# Fitting a nanobody to the ribosomal silencing factor RsfS

A surface that mixes hydrophobic and charged groups poses a chemical problem: covering the former releases water favorably, but burying the latter is costly unless they find new partners. The target here, ribosomal silencing factor RsfS from Bacteroidota, presented such a surface to a nanobody.

Target sequence: MTAEELSKIIVKGMEDKKASDIVIMDLRTVKNSMTDFFVVCSGSSNTQVEAIADAIEEEVIKTCKEKPWRTEGKNNNQWVLMDYFNVVVHIFLKDQREFYGIEELWGDAKFTYVD

Starting nanobody: EVQLVESGGGVVQPGRSLRLSCAASGFRIFLFVMHWVRQAPGKGLEWIGNIYGNIKPGYNPSLKSLVTISRDDSTNTLYLQMNSLRAEDTAIYYCARDSLGSIFGGDFEYWGKGTLVTVSS

Computed backbone of the complex, before any changes:
């Protein structure tokens, strides 16, 4: 399963739970990056953030038989990170996303906006 | 399991340099804000600086000219280079991982055990 294919499967999981503002950030041309893609989205509540994370995990297991190596942030669901090595998922509570500024911090990436 | 293990401390003469290491396991340091902090005998914690992703490291202004933070992502290791060491730099040096929700704010979720640096003639 390529990183591009995994990113698309992750987006499907995000869409199944109505995640908003889905962005694929291609990091392959970013100097010294240790991953190929960030896949970023927002949920409108902590409950939706958790549901999005669960839907991603379910979709990836179903399609690829893969689990994230590490999932972080589920204790409060303000920022959930799911590390699949070549792809890293970032799920933000909507009000917190601009505040953390991950897209600006990684602004050299190639952005694909998913609608 | 998240672990942070500092090394490289010891007794060093004033004016010399020393490089400390922090070996991380259970997560990829590339994805998290990592910090160096120190605690001199009988004092509170003093923040040294941080590093995140491909961004230039941030430093405590009082220490900026004396320290450099770097990271080797392929070995998952954080470094602290200290130059022109002084007696007041004697401390236990810790590496720490910031929590995701802390925004570089120093809400340190995981700590190492520390490595002692003694600057003494």
């Amino acid at each position: 399963m390529t990183a591009e294919e995994l990113s698309k499967i992750i987006v499907k999981g995000m869409e199944d739970k109505k995640a908003s503002d889905i962005v694929i950030m291609d990091l392959r041309t970013v100097k010294n990056s240790m991953t190929d893609f960030f896949v970023v989205c927002s949920g409108s509540s902590n409950t939706q953030v958790e549901a999005i994370a669960d839907a991603i995990e379910e979709e990836v297991i179903k399609t690829c038989k893969e689990k994230p190596w590490r999932t972080e942030g589920k204790n409060n669901n303000q920022w959930v990170l799911m590390d699949y090595f070549n792809v890293v998922v970032h799920i933000f509570l909507k009000d917190q996303r601009e505040f953390y500024g991950i897209e600006e911090l990684w602004g050299d990436a190639k952005f694909t906006y998913v609608d | 399991e998240v672990q942070l293990v500092e090394s490289g401390g010891g007794v060093v003469q004033p004016g010399r340099s020393l490089r400390l290491s922090c070996a991380a396991s259970g997560f990829r340091i590339f994805l998290f804000v990592m910090h160096w902090v120190r605690q001199a005998p009988g004092k509170g914690l003093e923040w040294i600086g941080n590093i995140y992703g491909n961004i230039k490291p941030g430093y405590n202004p009082s220490l900026k000219s004396l320290v450099t933070i770097s990271r080797d992502d392929s070995t998952n290791t954080l470094y602290l280079q200290m130059n022109s060491l002084r007696a007041e730099d004697t401390a236990i040096y810790y590496c720490a991982r910031d929590s995701l929700g802390s925004i570089f704010g120093g809400d340190f979720e995981y700590w190492g055990k520390g490595t002692l640096v003694t600057v003494s003639s």

All structures and binding outcomes here were computed, not measured. Residues are numbered sequentially along each chain, not by an antibody scheme, and CDR1 to CDR3 are the nanobody's binding loops. Each trial edited the parent sequence, meaning the best design up to that point, and was compared with it. Edits were carried forward only where stated.

## Trial 1: Phe27Thr and Arg28Ser

In CDR1, Phe27 grazed target Trp69. Arg28 formed a salt bridge with target Asp83, hydrogen-bonded to the backbone of Met34 and Phe85, and lay against Trp69 and Phe85. Relative to the parent sequence, the pair was predicted to be highly detrimental to binding. No reliable pose emerged. Losing the arginine's network was a plausible cause, though the edits were not separated.

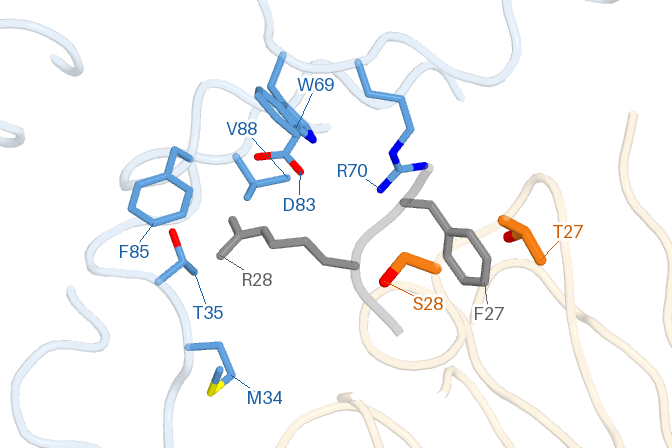
Arg28Ser and Phe27Thr near target Trp69, Asp83 and Phe85, with old side chains gray, new ones orange and target residues blue. These views use one predicted model apiece and draw its polar contacts as dashes; the text counts only contacts that most of the models share.

## Trial 2: Arg28Thr

This edit replaced only Arg28, the partner of target Asp83. Introduced into this binder, it was a large setback for predicted binding, and the complex could not be modelled with confidence. Threonine, short and neutral, presumably could neither pair with the acid nor reach the target's backbone.

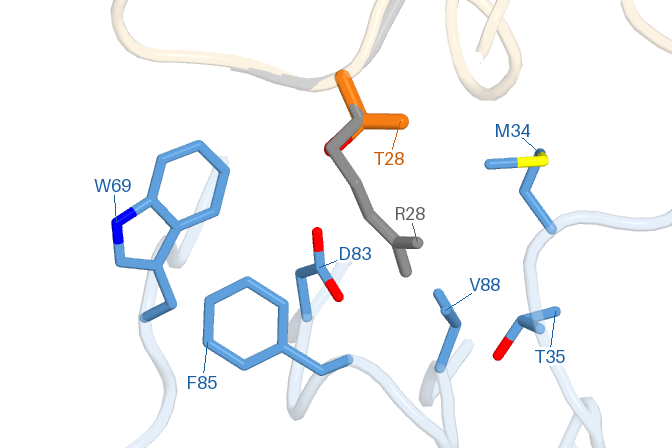
Arg28Thr laid onto the parent's pose, beside target Met34, Asp83 and Phe85.

## Trial 3: Arg28Leu and Phe30His

Arg28, with its bridge to target Asp83, changed alongside Phe30, which rested against target Ser33, Met34 and Trp106. With both edits swapped in, the nanobody ended up a far weaker predicted binder, with no dependable placement. Leucine offered bulk but no side-chain hydrogen bonds, which probably mattered whatever the histidine did.

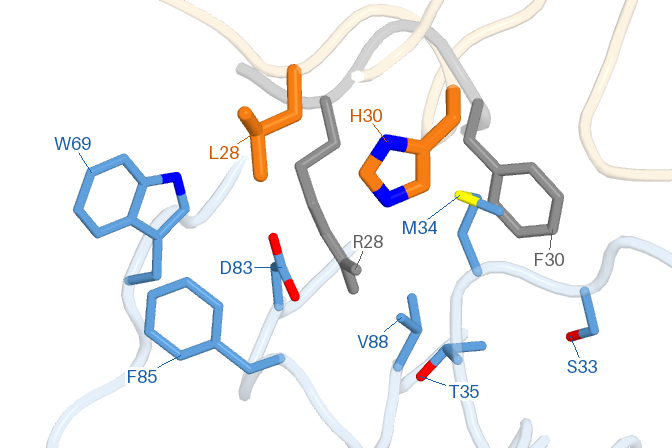
Arg28Leu and Phe30His with target Ser33, Met34, Asp83 and Phe85.

## Trial 4: Arg28Tyr, Tyr52Met and Leu100Arg

Arg28 paired with target Asp83, Tyr52 in CDR2 touched target Leu105, and Leu100 in CDR3 covered target Glu72, Trp79 and Leu81. Scoring the three edits suggested much poorer binding. The pose was uncertain, and removing Arg28 may have been enough to explain the loss.

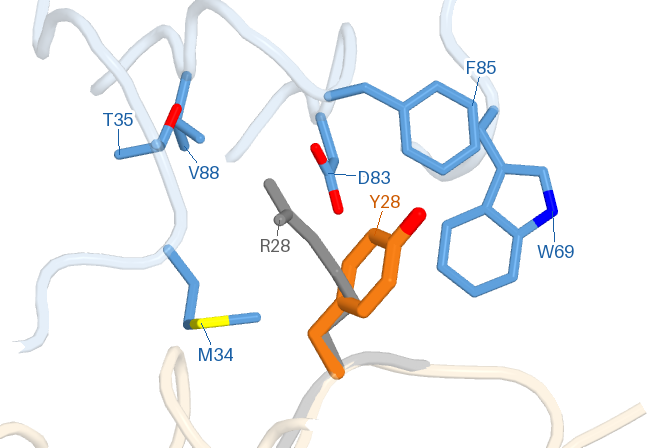
Arg28Tyr overlaid on the parent's pose, near target Trp69, Asp83 and Phe85.

## Trial 5: Arg97Lys

Arg97 in CDR3 formed a salt bridge with target Glu72 while sitting near the like charge of target Arg70. Relative to the parent sequence, Arg97Lys was predicted to be about neutral for binding, and it was not kept. Lysine preserved both charge interactions, suggesting that either cation could serve. Elsewhere, binder Phe32 met target Leu81, and binder Ile103 left target Tyr100.

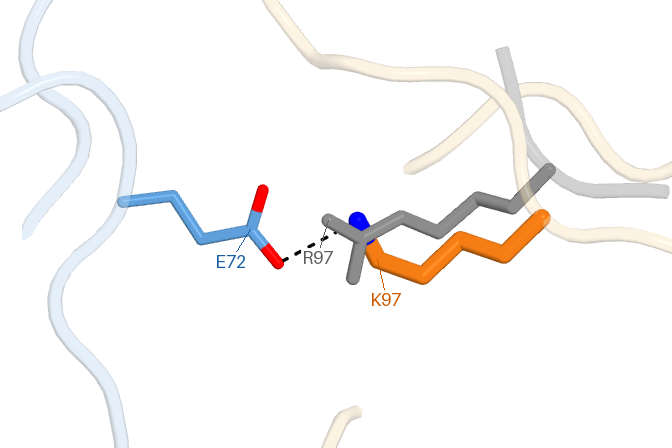
Arg97Lys beside target Glu72.

## Trial 6: Leu100Pro and Phe108Tyr

Leu100 lay across the target's strand residues Glu72, Trp79 and Leu81, whereas binder Phe108 had no consistent contact. Introduced together, the edits were a setback for modelled binding. Proline retained only Trp79, and Tyr108 found no steady partner. Binder Ile103 and Phe104 also lost their contacts, so proline may have both covered less surface and reshaped CDR3.

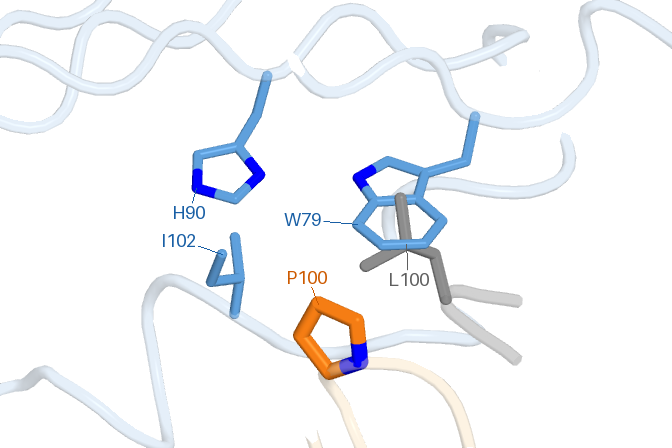
Leu100Pro near target Trp79, His90 and Ile102, with the old binder laid onto the new pose.

## Trial 7: Leu100Pro and Phe104Tyr

Here Leu100, on the same strand patch, changed with Phe104, which leaned on target Leu105. With these swapped in, the design came out a weaker binder in the prediction. Proline again kept only target Trp79, while Tyr104 merely brushed target Phe99. Two losses sharing Leu100Pro cast suspicion on proline, although neither isolated it.

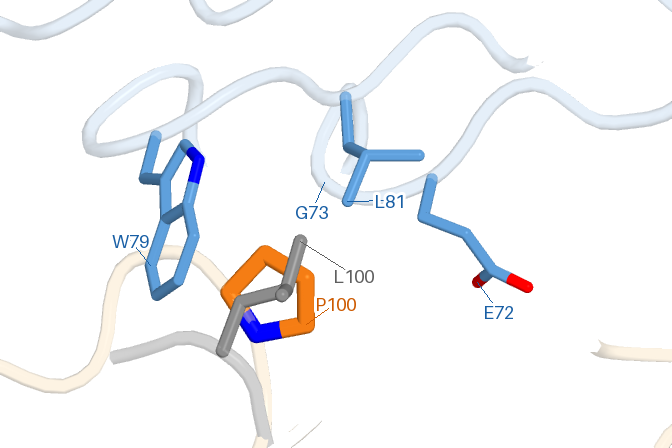
Leu100Pro with target Glu72, Trp79 and Leu81.

## Trial 8: Phe30Tyr and Arg97Thr

Phe30 contacted target Ser33, Met34 and Trp106, and Arg97 paired with target Glu72. Scoring the pair suggested poorer binding. Tyr30 kept the ring's partners, but Thr97 made no lasting contact, so the missing salt bridge was the likelier cause.

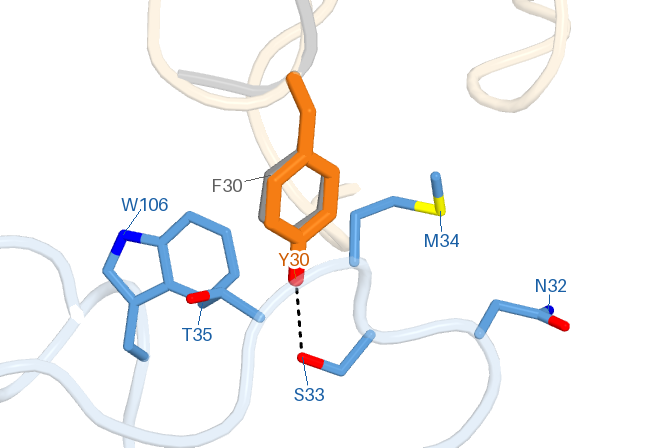
Phe30Tyr against target Ser33, Met34 and Trp106.

## Trial 9: Phe27Tyr and Ile103Leu

Phe27 lightly touched target Trp69, and Ile103 in CDR3 rested on target Tyr100. Relative to the parent sequence, the pair was predicted to benefit binding, and both edits were carried forward. Tyr27 skimmed target Trp69 and Arg70, while Leu103 settled against target Trp79. Leucine's different branching may have fitted better, but neither edit could be credited alone.

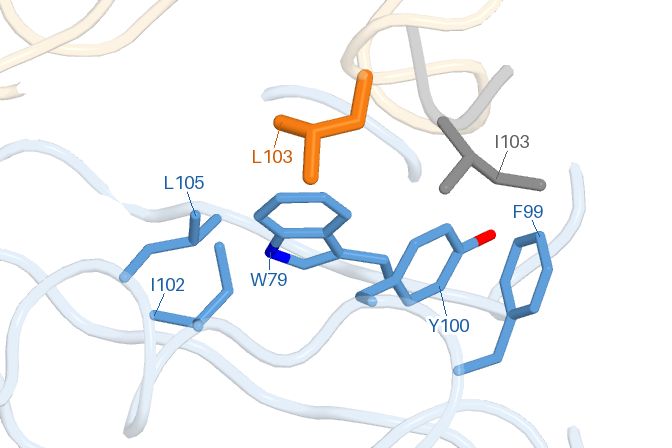
Ile103Leu among target Trp79, Phe99 and Tyr100.

## Trial 10: Tyr27Met and Leu31Arg

Tyr27 had glancing contacts with target Trp69 and Arg70, while Leu31 in CDR1 nestled among target Phe38, Leu81, Asp83 and Val88. Introduced into this binder, the edits were a severe setback for predicted binding. No trustworthy pose remained. Despite the nearby aspartate, this mostly hydrophobic patch probably could not accommodate a long, charged side chain; methionine's share was unknown.

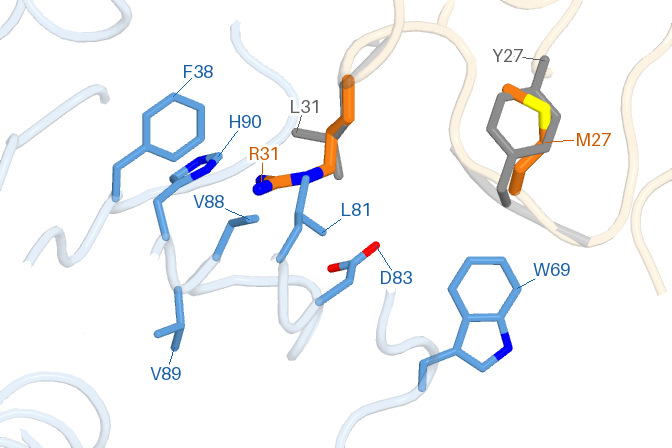
Leu31Arg and Tyr27Met laid onto the parent's pose, near target Phe38, Trp69, Leu81 and Val88.

## Trial 11: Arg28Asp

Arg28 still bonded to target Asp83 and to the backbone of Met34 and Phe85. With aspartate swapped in, the nanobody became a far weaker predicted binder and could not be placed reliably. Reversing the charge likely turned attraction to Asp83 into repulsion, besides removing the hydrogen-bond donors.

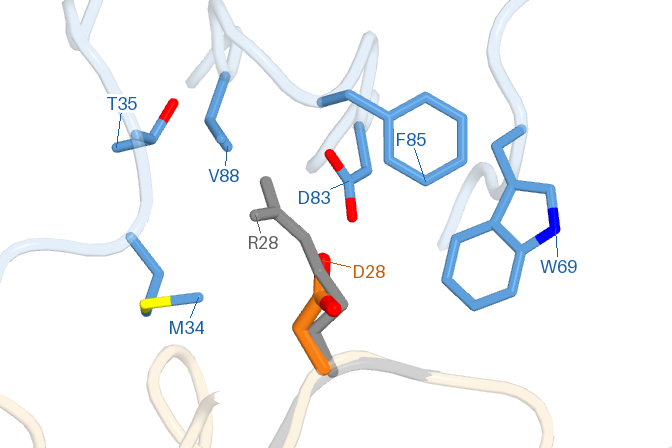
Arg28Asp superimposed on the parent's pose, with target Met34, Asp83 and Phe85.

## Trial 12: Arg28Gln, Phe30Arg and Asn54Tyr

Arg28 engaged target Asp83, Phe30 lay against target Ser33, Met34 and Trp106, and Asn54 in CDR2 hydrogen-bonded to the backbone of target Lys31. Scoring the combination suggested much poorer binding, and its geometry was unresolved. Glutamine can donate hydrogen bonds but lacks arginine's charge and reach, a possible cause that the other edits may have compounded.

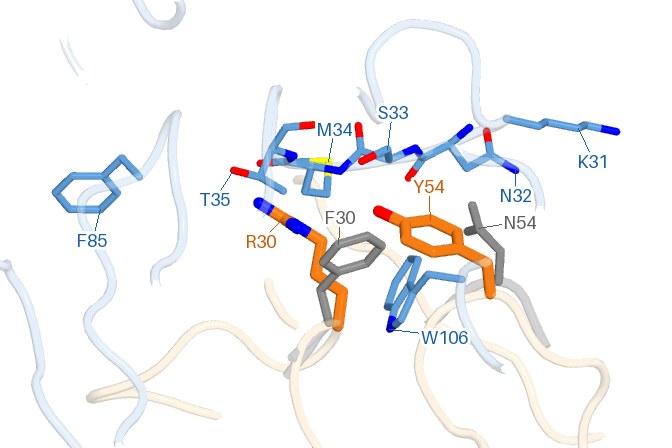
Asn54Tyr and Phe30Arg laid onto the parent's pose, beside target Lys31, Met34 and Trp106.

## Trial 13: Gly26Tyr, Phe30Val and Asn54Trp

Gly26 in CDR1 grazed target Trp69 and Arg70, Phe30 met target Ser33, Met34 and Trp106, and Asn54 bonded to target Lys31. Relative to the parent sequence, the edits were predicted to be detrimental to binding. Tyr26 stayed peripheral, and Trp54 lay against target Asn32, Ser33 and Trp106. Val30 scarcely reached Trp106, and binder Leu31 lost target Leu81 and Asp83. Looser CDR1 packing may have outweighed the tryptophan's new contacts.

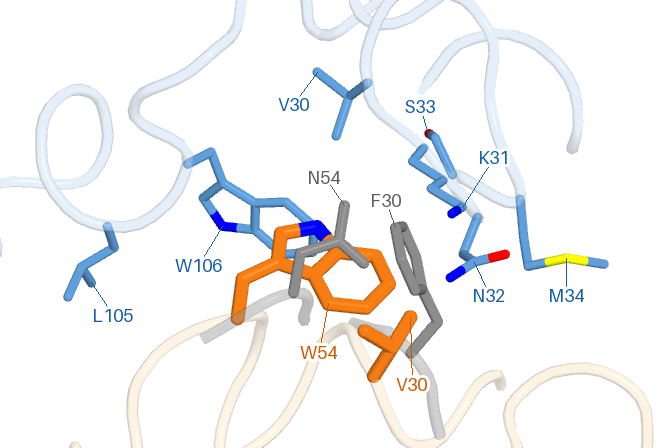
Asn54Trp and Phe30Val with target Asn32, Ser33, Met34 and Trp106.

## Trial 14: Arg28Tyr and Gly53Leu

Arg28 held target Asp83 and the nearby backbone, while Gly53 in CDR2 just reached target Trp106. Introduced into this binder, the pair was a large setback for computed binding, leaving no credible pose. An aromatic ring seemed a poor substitute for arginine's charged tip, and leucine may have added crowding.

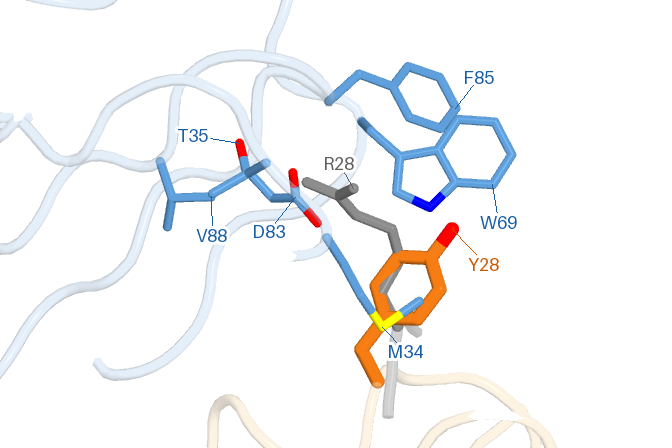
Arg28Tyr near target Met34, Asp83 and Phe85.

## Trial 15: Tyr27Trp, Arg97Lys and Leu100Asp

Tyr27 brushed target Trp69 and Arg70, Arg97 paired with target Glu72, and Leu100 covered target Glu72, Trp79 and Leu81. Scoring these edits suggested far poorer binding. Trp27 remained marginal, and Lys97 lost the salt bridge. Asp100 left the strand patch for target Tyr100, making a backbone hydrogen bond there. Since Arg97Lys alone had been neutral in an earlier parent, an acid facing hydrophobic residues and Glu72 was the leading suspect.

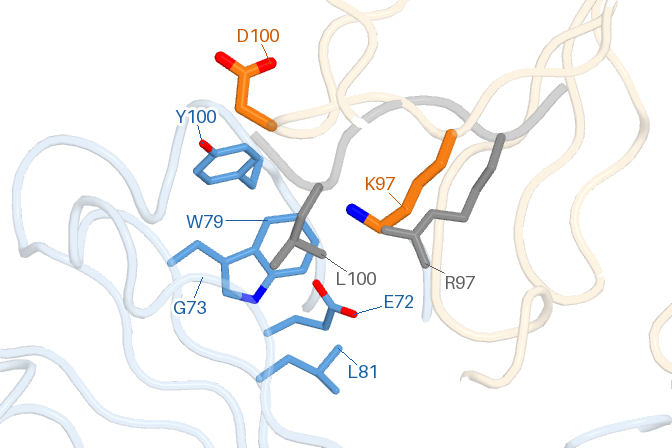
Leu100Asp and Arg97Lys with target Glu72, Trp79, Leu81 and Tyr100.

## Trial 16: Tyr27Phe, Ile55Gly and Leu103Arg

Tyr27 skimmed target Trp69 and Arg70, Ile55 in CDR2 touched target Leu105, and Leu103 rested on target Trp79. Scoring the three suggested better binding, and all were carried forward. Phe27 stayed at the margin, and Gly55 had no steady partner. Binder Asn54 shifted its hydrogen bond to the backbone of target Leu105, and binder Tyr52 let go of target Trp106.

Arg103 hydrogen-bonded to target Gln96 and lay along Phe99. Its hydrocarbon stem and polar tip plausibly suited that helix, although this trial did not isolate its effect.

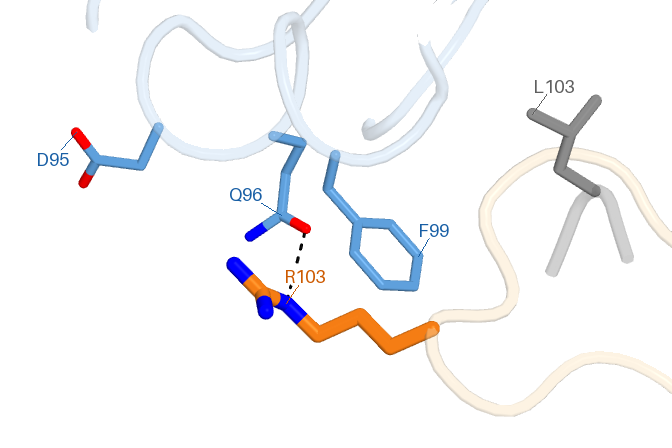
Leu103Arg near target Asp95, Gln96 and Phe99, with the old binder laid onto the new pose.

## Trial 17: Phe30Leu, Gly53Asp and Arg103Lys

Phe30 contacted target Met34, Thr35 and Trp106, Gly53 grazed target Leu105 and Trp106, and Arg103 engaged target Gln96 and Phe99. Relative to the parent sequence, the set was predicted to be strongly detrimental to binding. Without a reliable pose, contacts could not explain why. The lost ring, an acid beside hydrophobic residues and lysine's more limited hydrogen bonding were all candidates.

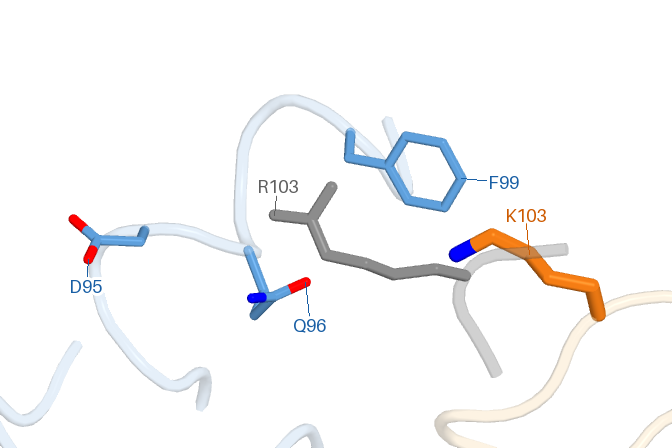
Arg103Lys overlaid on the parent's pose, beside target Asp95, Gln96 and Phe99.

## Trial 18: Gly55Ile

Gly55 made no consistent contact with the target. Introduced into this binder, Gly55Ile was an improvement for predicted binding, and it was carried forward. Isoleucine restored the hydrophobic contact with target Leu105, the likely source of the gain. Binder Asn54 now bonded backbone to backbone with that leucine, and the backbone of binder Gly101 took over from Arg103 in hydrogen-bonding to target Gln96. Trial 16 had therefore probably improved in spite of its glycine.

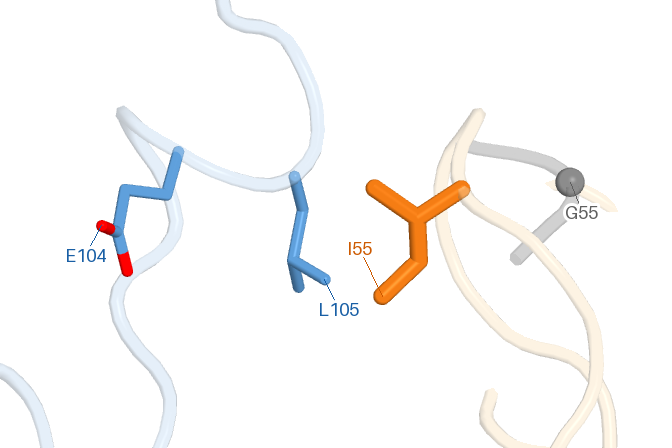
Gly55Ile beside target Glu104 and Leu105, with the old binder laid onto the new pose.

## Trial 19: Arg97Lys, Ser99Leu and Leu100Phe

Arg97 paired with target Glu72, Ser99 lightly touched target Tyr100, and Leu100 lay on target Glu72 and Trp79. With these CDR3 edits swapped in, the nanobody ended up a far weaker predicted binder. Lys97 kept the bridge but sat near target Arg70, and Leu99 found no steady partner. Phe100 spread over target Glu72, Gly73, Trp79 and Leu81, while binder Phe30 lost target Thr35 and Phe38, and binder Leu31 lost target Leu81. Added CDR3 bulk may have unsettled CDR1, though the contacts did not fully explain so large a drop.

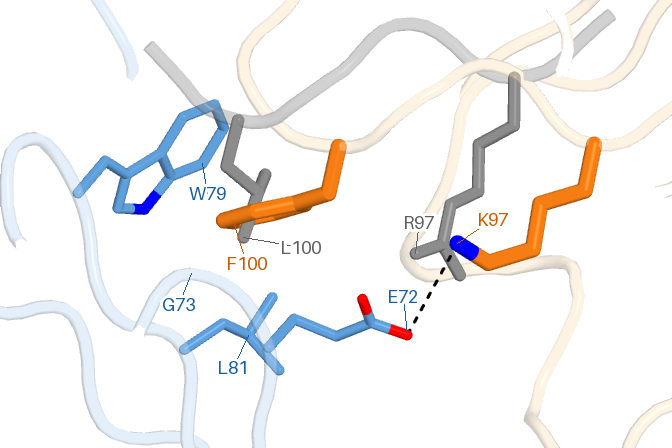
Leu100Phe and Arg97Lys with target Glu72, Gly73, Trp79 and Leu81.

## The resulting design

The best design overall came from trial 18: EVQLVESGGGVVQPGRSLRLSCAASGFRIFLFVMHWVRQAPGKGLEWIGNIYGNIKPGYNPSLKSLVTISRDDSTNTLYLQMNSLRAEDTAIYYCARDSLGSRFGGDFEYWGKGTLVTVSS

Positions 27 and 55 had returned to their starting residues, leaving Ile103Arg as the only net edit. The design's far better predicted binding relative to the start could thus be assigned to that substitution. In the final model, Arg103 formed a salt bridge with target Asp95, hydrogen-bonded to its backbone and lay along Gln96 and Phe99. Backbone hydrogen bonds also tied binder Gly101 to target Gln96, and binder Ser102 and Arg103 to target Tyr100.

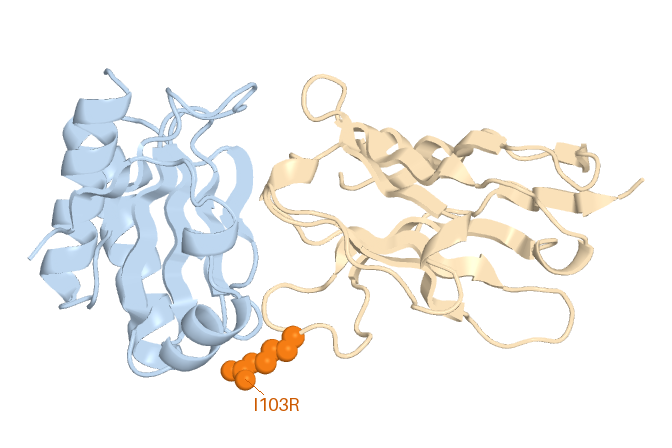
The whole final complex, with the target pale blue, the binder pale orange and the Ile103Arg side chain as orange spheres.

## What RsfS wants from a binder

The predictions favored hydrophobic packing secured by two binder arginines. Arg28 engaged target Asp83 and the backbone of Met34 and Phe85, and every variant lacking it fared far worse. Arg103 matched the target helix bearing Asp95 and Phe99. A cation at binder position 97, facing target Glu72, also appeared useful, with lysine tolerated as a single edit.

For packing, the predictions favored Ile55 over glycine against target Leu105. On less direct evidence from combined edits, they favored an aromatic ring at binder position 30 against target Met34 and Trp106, leucine at 31 among target Phe38, Leu81 and Val88, and leucine at 100 on target Trp79.

The clearest change to avoid was replacing Arg28. Combined edits also argued against a charge at binder position 31, a small side chain at 30, replacing Gly53, and proline, aspartate or extra bulk at 100. Wider contact at one position did not ensure better predicted binding when packing elsewhere was lost.